A site made of β-strand backbone and nonpolar side chains, bordered by charged residues, poses a mixed chemical problem: a binder must cover the greasy surface while compensating every polar group that it cuts off from water. The target here is an A9CJY8-like N-terminal domain-containing protein from Nocardioidaceae, possibly a single domain of it, and the binder is a 92-residue miniprotein. All structures are computational predictions, and all outcomes are calculated at the modelled interface rather than measured.

Target sequence: MSIEKYPETLAVVRLGPGAEVPGWAESSSVFAILATATETTLVCAARSVPTKSRHERPFTAYRVERGTPVPEGARVLSAFDRDWVLVPGADVERAEEEWRRSGQSVEPAVPTTPGEKQK

Starting binder: SIENMIDPNGRIVVVIREDGSVVINYRDKNGNPVRLEIRSRREFRRAIRRLFRENGGRASFLVVFVFEDPSKVRLITFEDVTLEQFERIMMR

At the start, the binder's fifth strand pairs with the target, its Val73, Leu75, Thr77 and Glu79 forming backbone hydrogen bonds along target Ser29 to Ala35. Binder Ile2, Met5 and Leu62 gather around target Phe80. Every swap is in the binder, and each variant is built on and compared with the best design so far.

The first variant combines Val73→Ala, Gln85→Trp and Arg92→Val. Val73 rests against target Tyr6, Val30 and Trp84, helical Gln85 hydrogen-bonds to the backbone of target Thr36, and terminal Arg92 forms a salt bridge with target Glu26. Under these swaps, the predicted interface becomes far weaker. No reliable binding arrangement emerges. Lost packing and lost polar contacts may both contribute, but their effects cannot be separated.

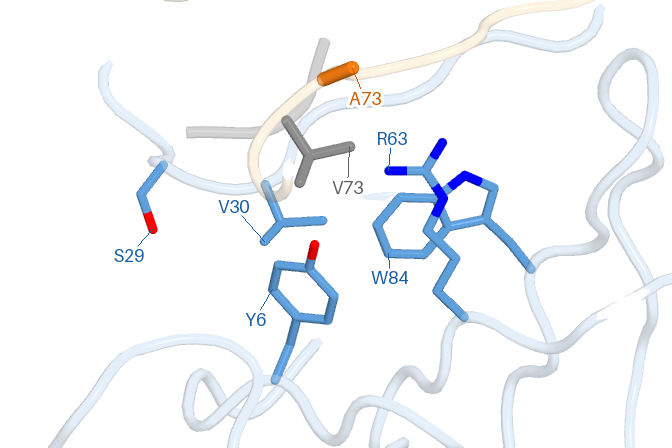
Val73→Ala, laid onto the earlier pose near target Tyr6, Val30 and Trp84, with the old side chain gray, the new one orange and target residues blue. Dashes in these pictures mark polar contacts in a single prediction; some don't hold up in repeat predictions, and the text doesn't count them.

Pro70→Leu and Lys72→Tyr alter the entry to the pairing strand, where the proline grazes target Tyr6 and Val110, and the lysine target Ser29. The pair makes predicted binding weaker. Tyr72 reaches target Glu8 and Leu70 finds no steady partner, while binder Val73 loses its backbone bonds to target Ser29 and Phe31. Proline's rigidity may help position this end of the strand.

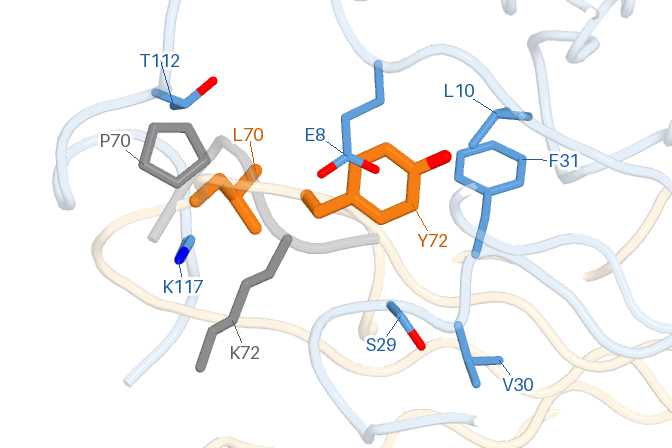
Pro70→Leu and Lys72→Tyr near target Glu8, Ser29 and Phe31.

Ser71→Gly changes a loop residue lying against target Val110, and Thr77→Ile a strand residue lying against target Leu34. Here predicted binding goes up, and both swaps are carried forward. Gly71 only brushes the target, while Ile77 retains the backbone bonds and the Leu34 contact. Isoleucine keeps threonine's strand-friendly branching and may better suit a nonpolar neighbour, although the glycine could also contribute.

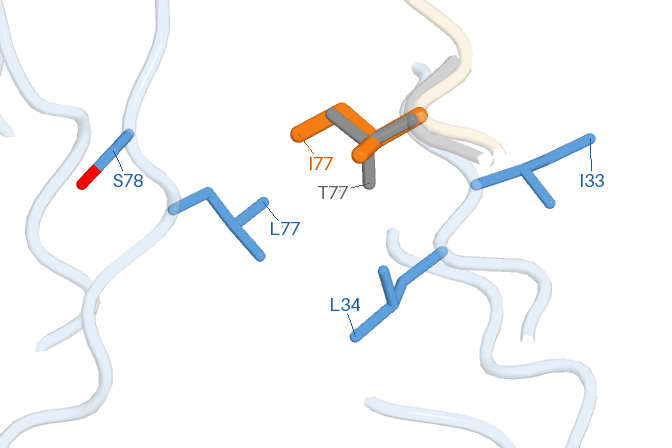
Thr77→Ile beside target Leu34 and Leu77.

Arg74→Glu, Ile77→Lys and Phe78→Trp all fall on the pairing strand. Arg74 touches target Phe31 and hydrogen-bonds to the backbone of target Glu26, while Ile77 and Phe78 meet target Leu34 and Ala35, respectively. The variant's modelled grip loosens sharply, and no dependable complex is found. Plausible causes include an acid near Glu26, a charge against Leu34 and an oversized ring.

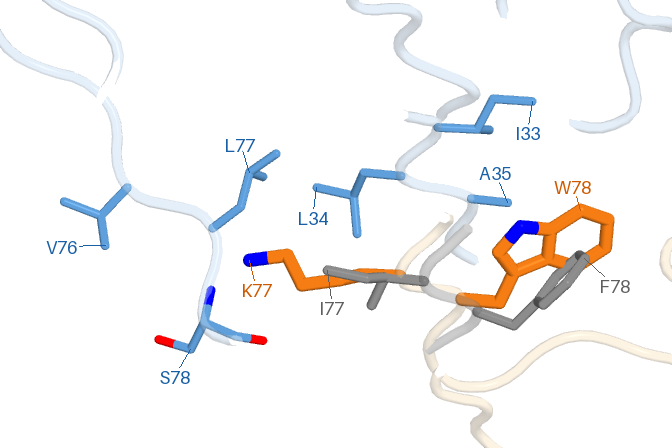
Ile77→Lys and Phe78→Trp, laid onto the earlier pose near target Leu34 and Ala35.

The next variant carries Lys72→Asn, Leu75→Pro and Arg88→Tyr. Lys72 skims target Ser29, Leu75 pairs with target Phe31 and Ile33 while covering Ala32, and helical Arg88 contacts target Gly18 and Glu20. With these swaps, the computed interface becomes much weaker, and the binder cannot be placed with confidence. Proline lacks the amide hydrogen used in strand pairing, making it the likeliest cause, though it is not tested alone.

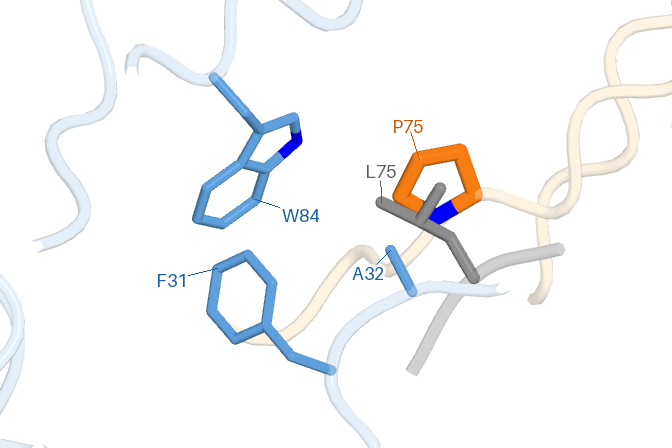
Leu75→Pro with target Phe31, Ala32 and Trp84.

Asn9→Asp changes a loop residue with no steady target contact, and Lys72→Arg one that skims target Ser29. Together they make predicted binding stronger, and both are kept. Asp9 forms a salt bridge with target Arg66, whereas Arg72 remains peripheral. The new charge pair is the probable benefit, even though binder Arg11 now also lies near the like-charged Arg66.

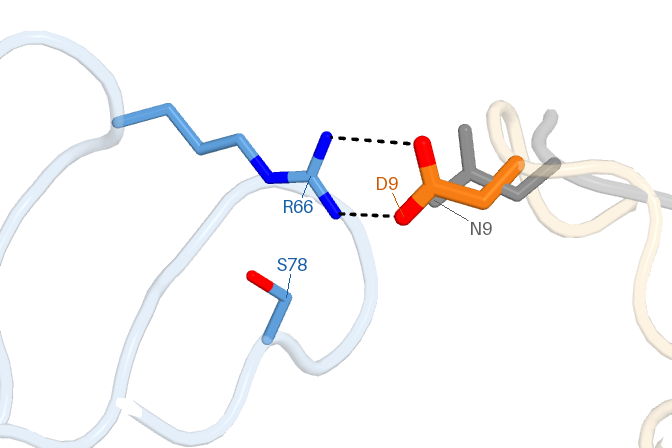
Asn9→Asp with target Arg66 and Ser78.

Arg11→Ser replaces that loop arginine, which hydrogen-bonds to the backbone of target Ser78, and Leu75→Tyr replaces a side chain nestled against target Ala32 and Trp84. For this pair, predicted binding goes down. Ser11 makes no lasting contact. Tyr75 keeps the backbone pairing but trades target Ala32 for Ala79, and binder Val73 loses target Tyr6, Ser29 and Val30. The larger ring may displace the strand, though the serine's share is unknown.

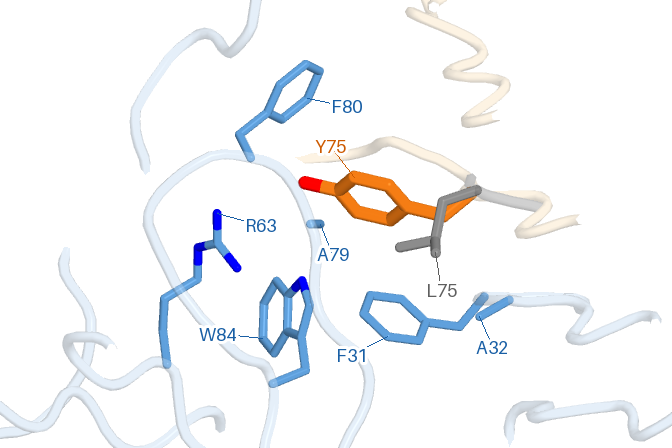
Leu75→Tyr among target Ala32, Ala79 and Trp84.

Phe52→Val alters a first-helix residue with no steady target contact, while Leu75→Ile revisits the position facing target Ala32 and Trp84. The predicted grip neither tightens nor loosens appreciably, and the swaps are not kept. Ile75 gives up Ala32 but holds Trp84 and the backbone bonds, suggesting that a similarly sized aliphatic side chain suffices.

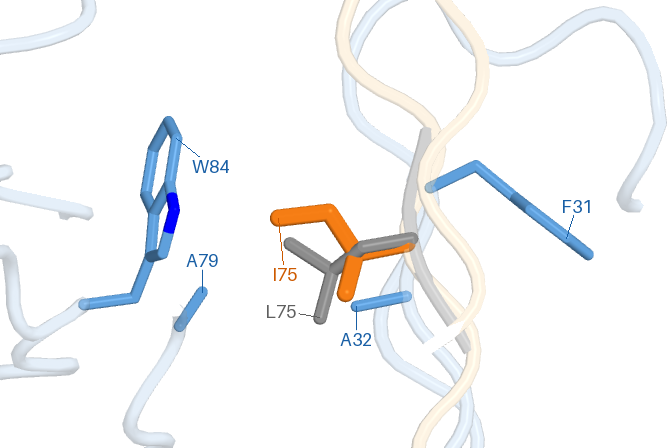
Leu75→Ile beside target Ala32 and Trp84.

Gly71→Glu adds a side chain where the loop brushes target Ser29 and Val110, and Ile76→Val shortens one resting on target Ile33. Under these swaps, the modelled interface is about as strong as before, so neither is adopted. Val76 still meets Ile33, and Glu71 makes only glancing contacts. Binder Val73 loses its backbone bonds, perhaps offset by its new packing against target Phe31 and by binder Arg74 reaching target Ser27.

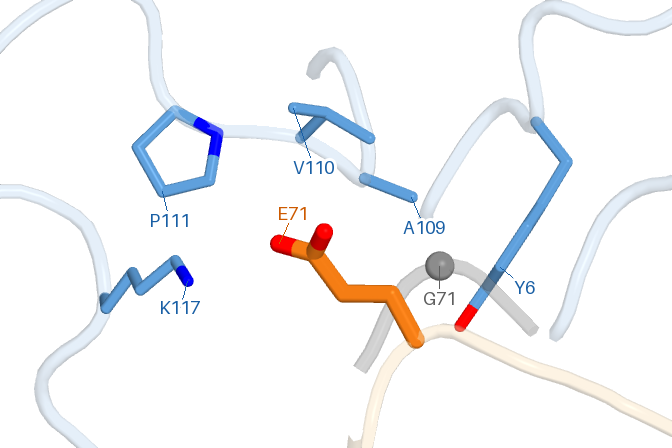
Gly71→Glu near target Tyr6, Ala109 and Pro111.

Ile2→Val trims a loop residue touching target Phe80, and Asp80→Ser removes a binder loop charge that grazes target Ala37. They make predicted binding essentially no different and are set aside. Both replacements keep the same contacts, so the extra methyl group and the charge seem dispensable here.

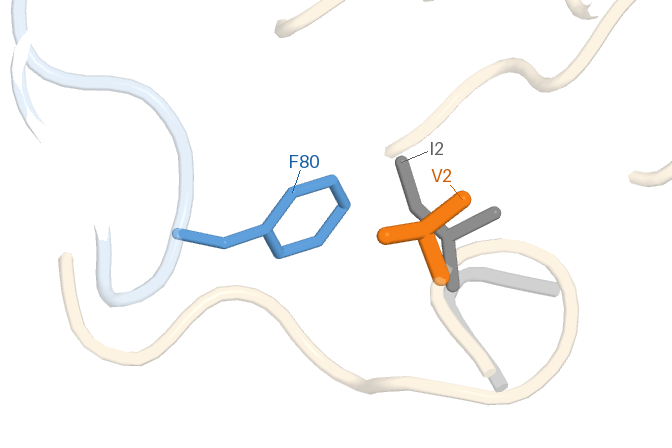
Ile2→Val beside target Phe80.

Met5→Pro changes another loop residue on target Phe80, and Phe65→Tyr a fourth-strand residue without steady target contact. Computed binding goes up, and both are carried forward. Pro5 still touches Phe80 and Tyr65 stays off the target. Binder Asp7 gains a salt bridge to target Arg66, which binder Pro8 also meets, although binder Val13 and Leu75 lose packing. Proline may reshape the loop favorably, but its effect is not isolated.

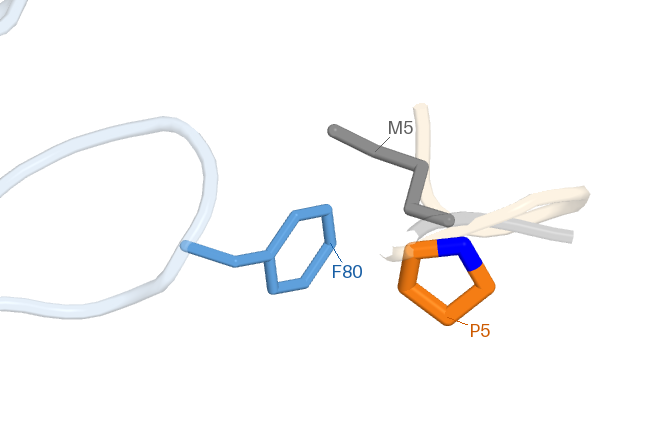
Met5→Pro beside target Phe80.

Val73→Phe, Ile76→Ala and Ile89→His come next. Val73 sits among target Tyr6, Val30 and Trp84, and both isoleucines lean on target Ile33. This variant's predicted grip loosens greatly. Phe73 touches target Phe31 and Trp84 but lacks the backbone pairing, Ala76 and His89 scarcely reach Ile33, and binder Arg74 loses a salt bridge to target Glu26. Crowding at position 73 and poorer coverage of Ile33 are both plausible causes.

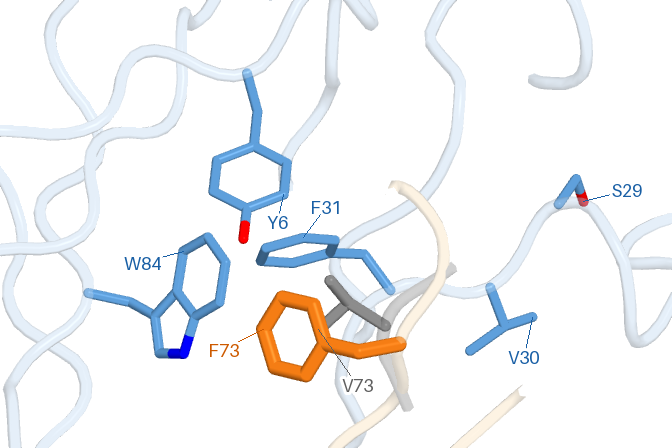
Val73→Phe among target Tyr6, Val30, Phe31 and Trp84.

Pro5→Met restores the original residue against target Phe80, alongside Val13→Ala in the first strand and Arg39→Thr in a loop, both at positions then lacking steady target contact. The combination makes predicted binding stronger and is kept. Binder Met5, Ala13 and Val15 all touch Phe80, Met5 adds target Asp81, and binder Leu75 regains its packing. Thr39 stays off the target, and binder Asp7 loses its salt bridge. The smaller alanine may let Phe80 settle more closely. Since opposite swaps at position 5 each accompany a gain, neither residue is clearly preferable there.

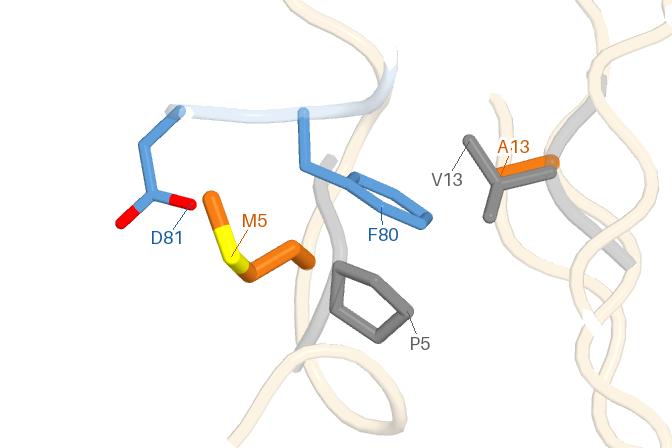
Pro5→Met and Val13→Ala with target Phe80 and Asp81.

Ile2→Val returns, now with Asp7→Val. Ile2 rests on target Phe80, while loop residue Asp7 lightly touches target Arg66 and Phe80. Under this pair, the predicted interface becomes weaker. Both valines contact Phe80, but binder Pro8 leaves that ring and binder Asp9 loses its salt bridge to Arg66. Because Ile2→Val is tolerated in an earlier variant, a loop rearrangement caused by Val7 is the likelier explanation.

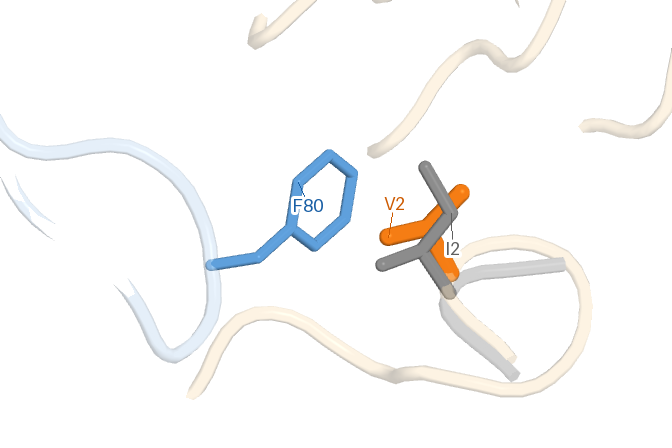
Ile2→Val with target Phe80.

Arg11→Lys alters the residue bonded to the backbone of target Ser78, and Phe78→Leu the strand residue covering target Ala35. Predicted binding stays roughly level, and neither is retained. Lys11 has no steady contact and Leu78 hardly reaches Ala35. Relief of repulsion from target Arg66 may balance the lost contacts.

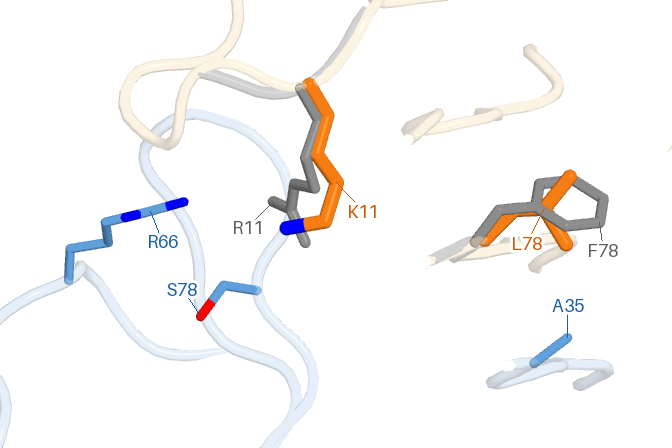
Arg11→Lys and Phe78→Leu with target Ala35, Arg66 and Ser78.

Leu75→Met changes the side chain facing target Ala32 and Trp84, and Arg88→Asn shortens one lying along target Gly18, Ala19 and Glu20. The modelled grip is about unchanged, and the swaps are not kept. Met75 preserves the old contacts and adds target Leu77, while Asn88 keeps only the hydrogen bond to the Gly18 backbone. Packing gained at one position may cancel packing lost at the other.

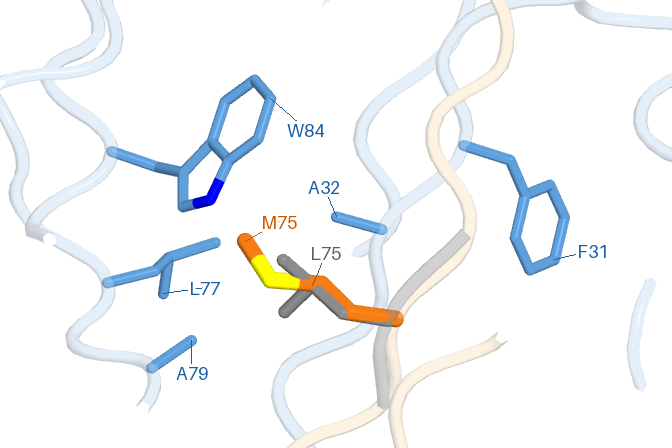
Leu75→Met among target Ala32, Leu77 and Trp84.

The best design overall is the one produced by Pro5→Met, Val13→Ala and Arg39→Thr. It differs from the start by Asn9→Asp, Val13→Ala, Arg39→Thr, Phe65→Tyr, Ser71→Gly, Lys72→Arg and Thr77→Ile, and it ranks far higher in predicted binding, with a confidently modelled interface.

Its sequence: SIENMIDPDGRIAVVIREDGSVVINYRDKNGNPVRLEITSRREFRRAIRRLFRENGGRASFLVVYVFEDPGRVRLIIFEDVTLEQFERIMMR

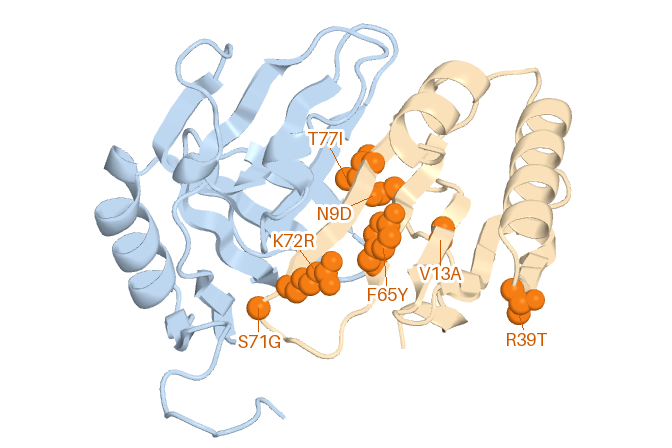
The final complex, with the target pale blue, the binder pale orange and side chains that differ from the start as orange spheres.

The predictions favor a binder strand whose positions 73, 75, 77 and 79 pair with the backbone of target Ser29 to Ala35. Its side chains are best nonpolar and moderately sized: valine at 73, leucine, isoleucine or methionine at 75, and isoleucine at 77, with aliphatic residues at 76 and 89 covering target Ile33. They also favor a nonpolar cradle for target Phe80, formed by binder positions 2, 5, 8, 13, 15, 62 and 64, and complementary charges at the margins, with binder Asp9 facing target Arg66 and binder Arg74 facing target Glu26.

Because the swaps come in groups, the features to avoid are inferred. Predicted binding suffers in variants that put proline within the pairing strand, aromatic rings at 73 or 75, an acid at 74 or lysine at 77, and in those that uncover target Ile33 or break the salt bridge made by binder Asp9.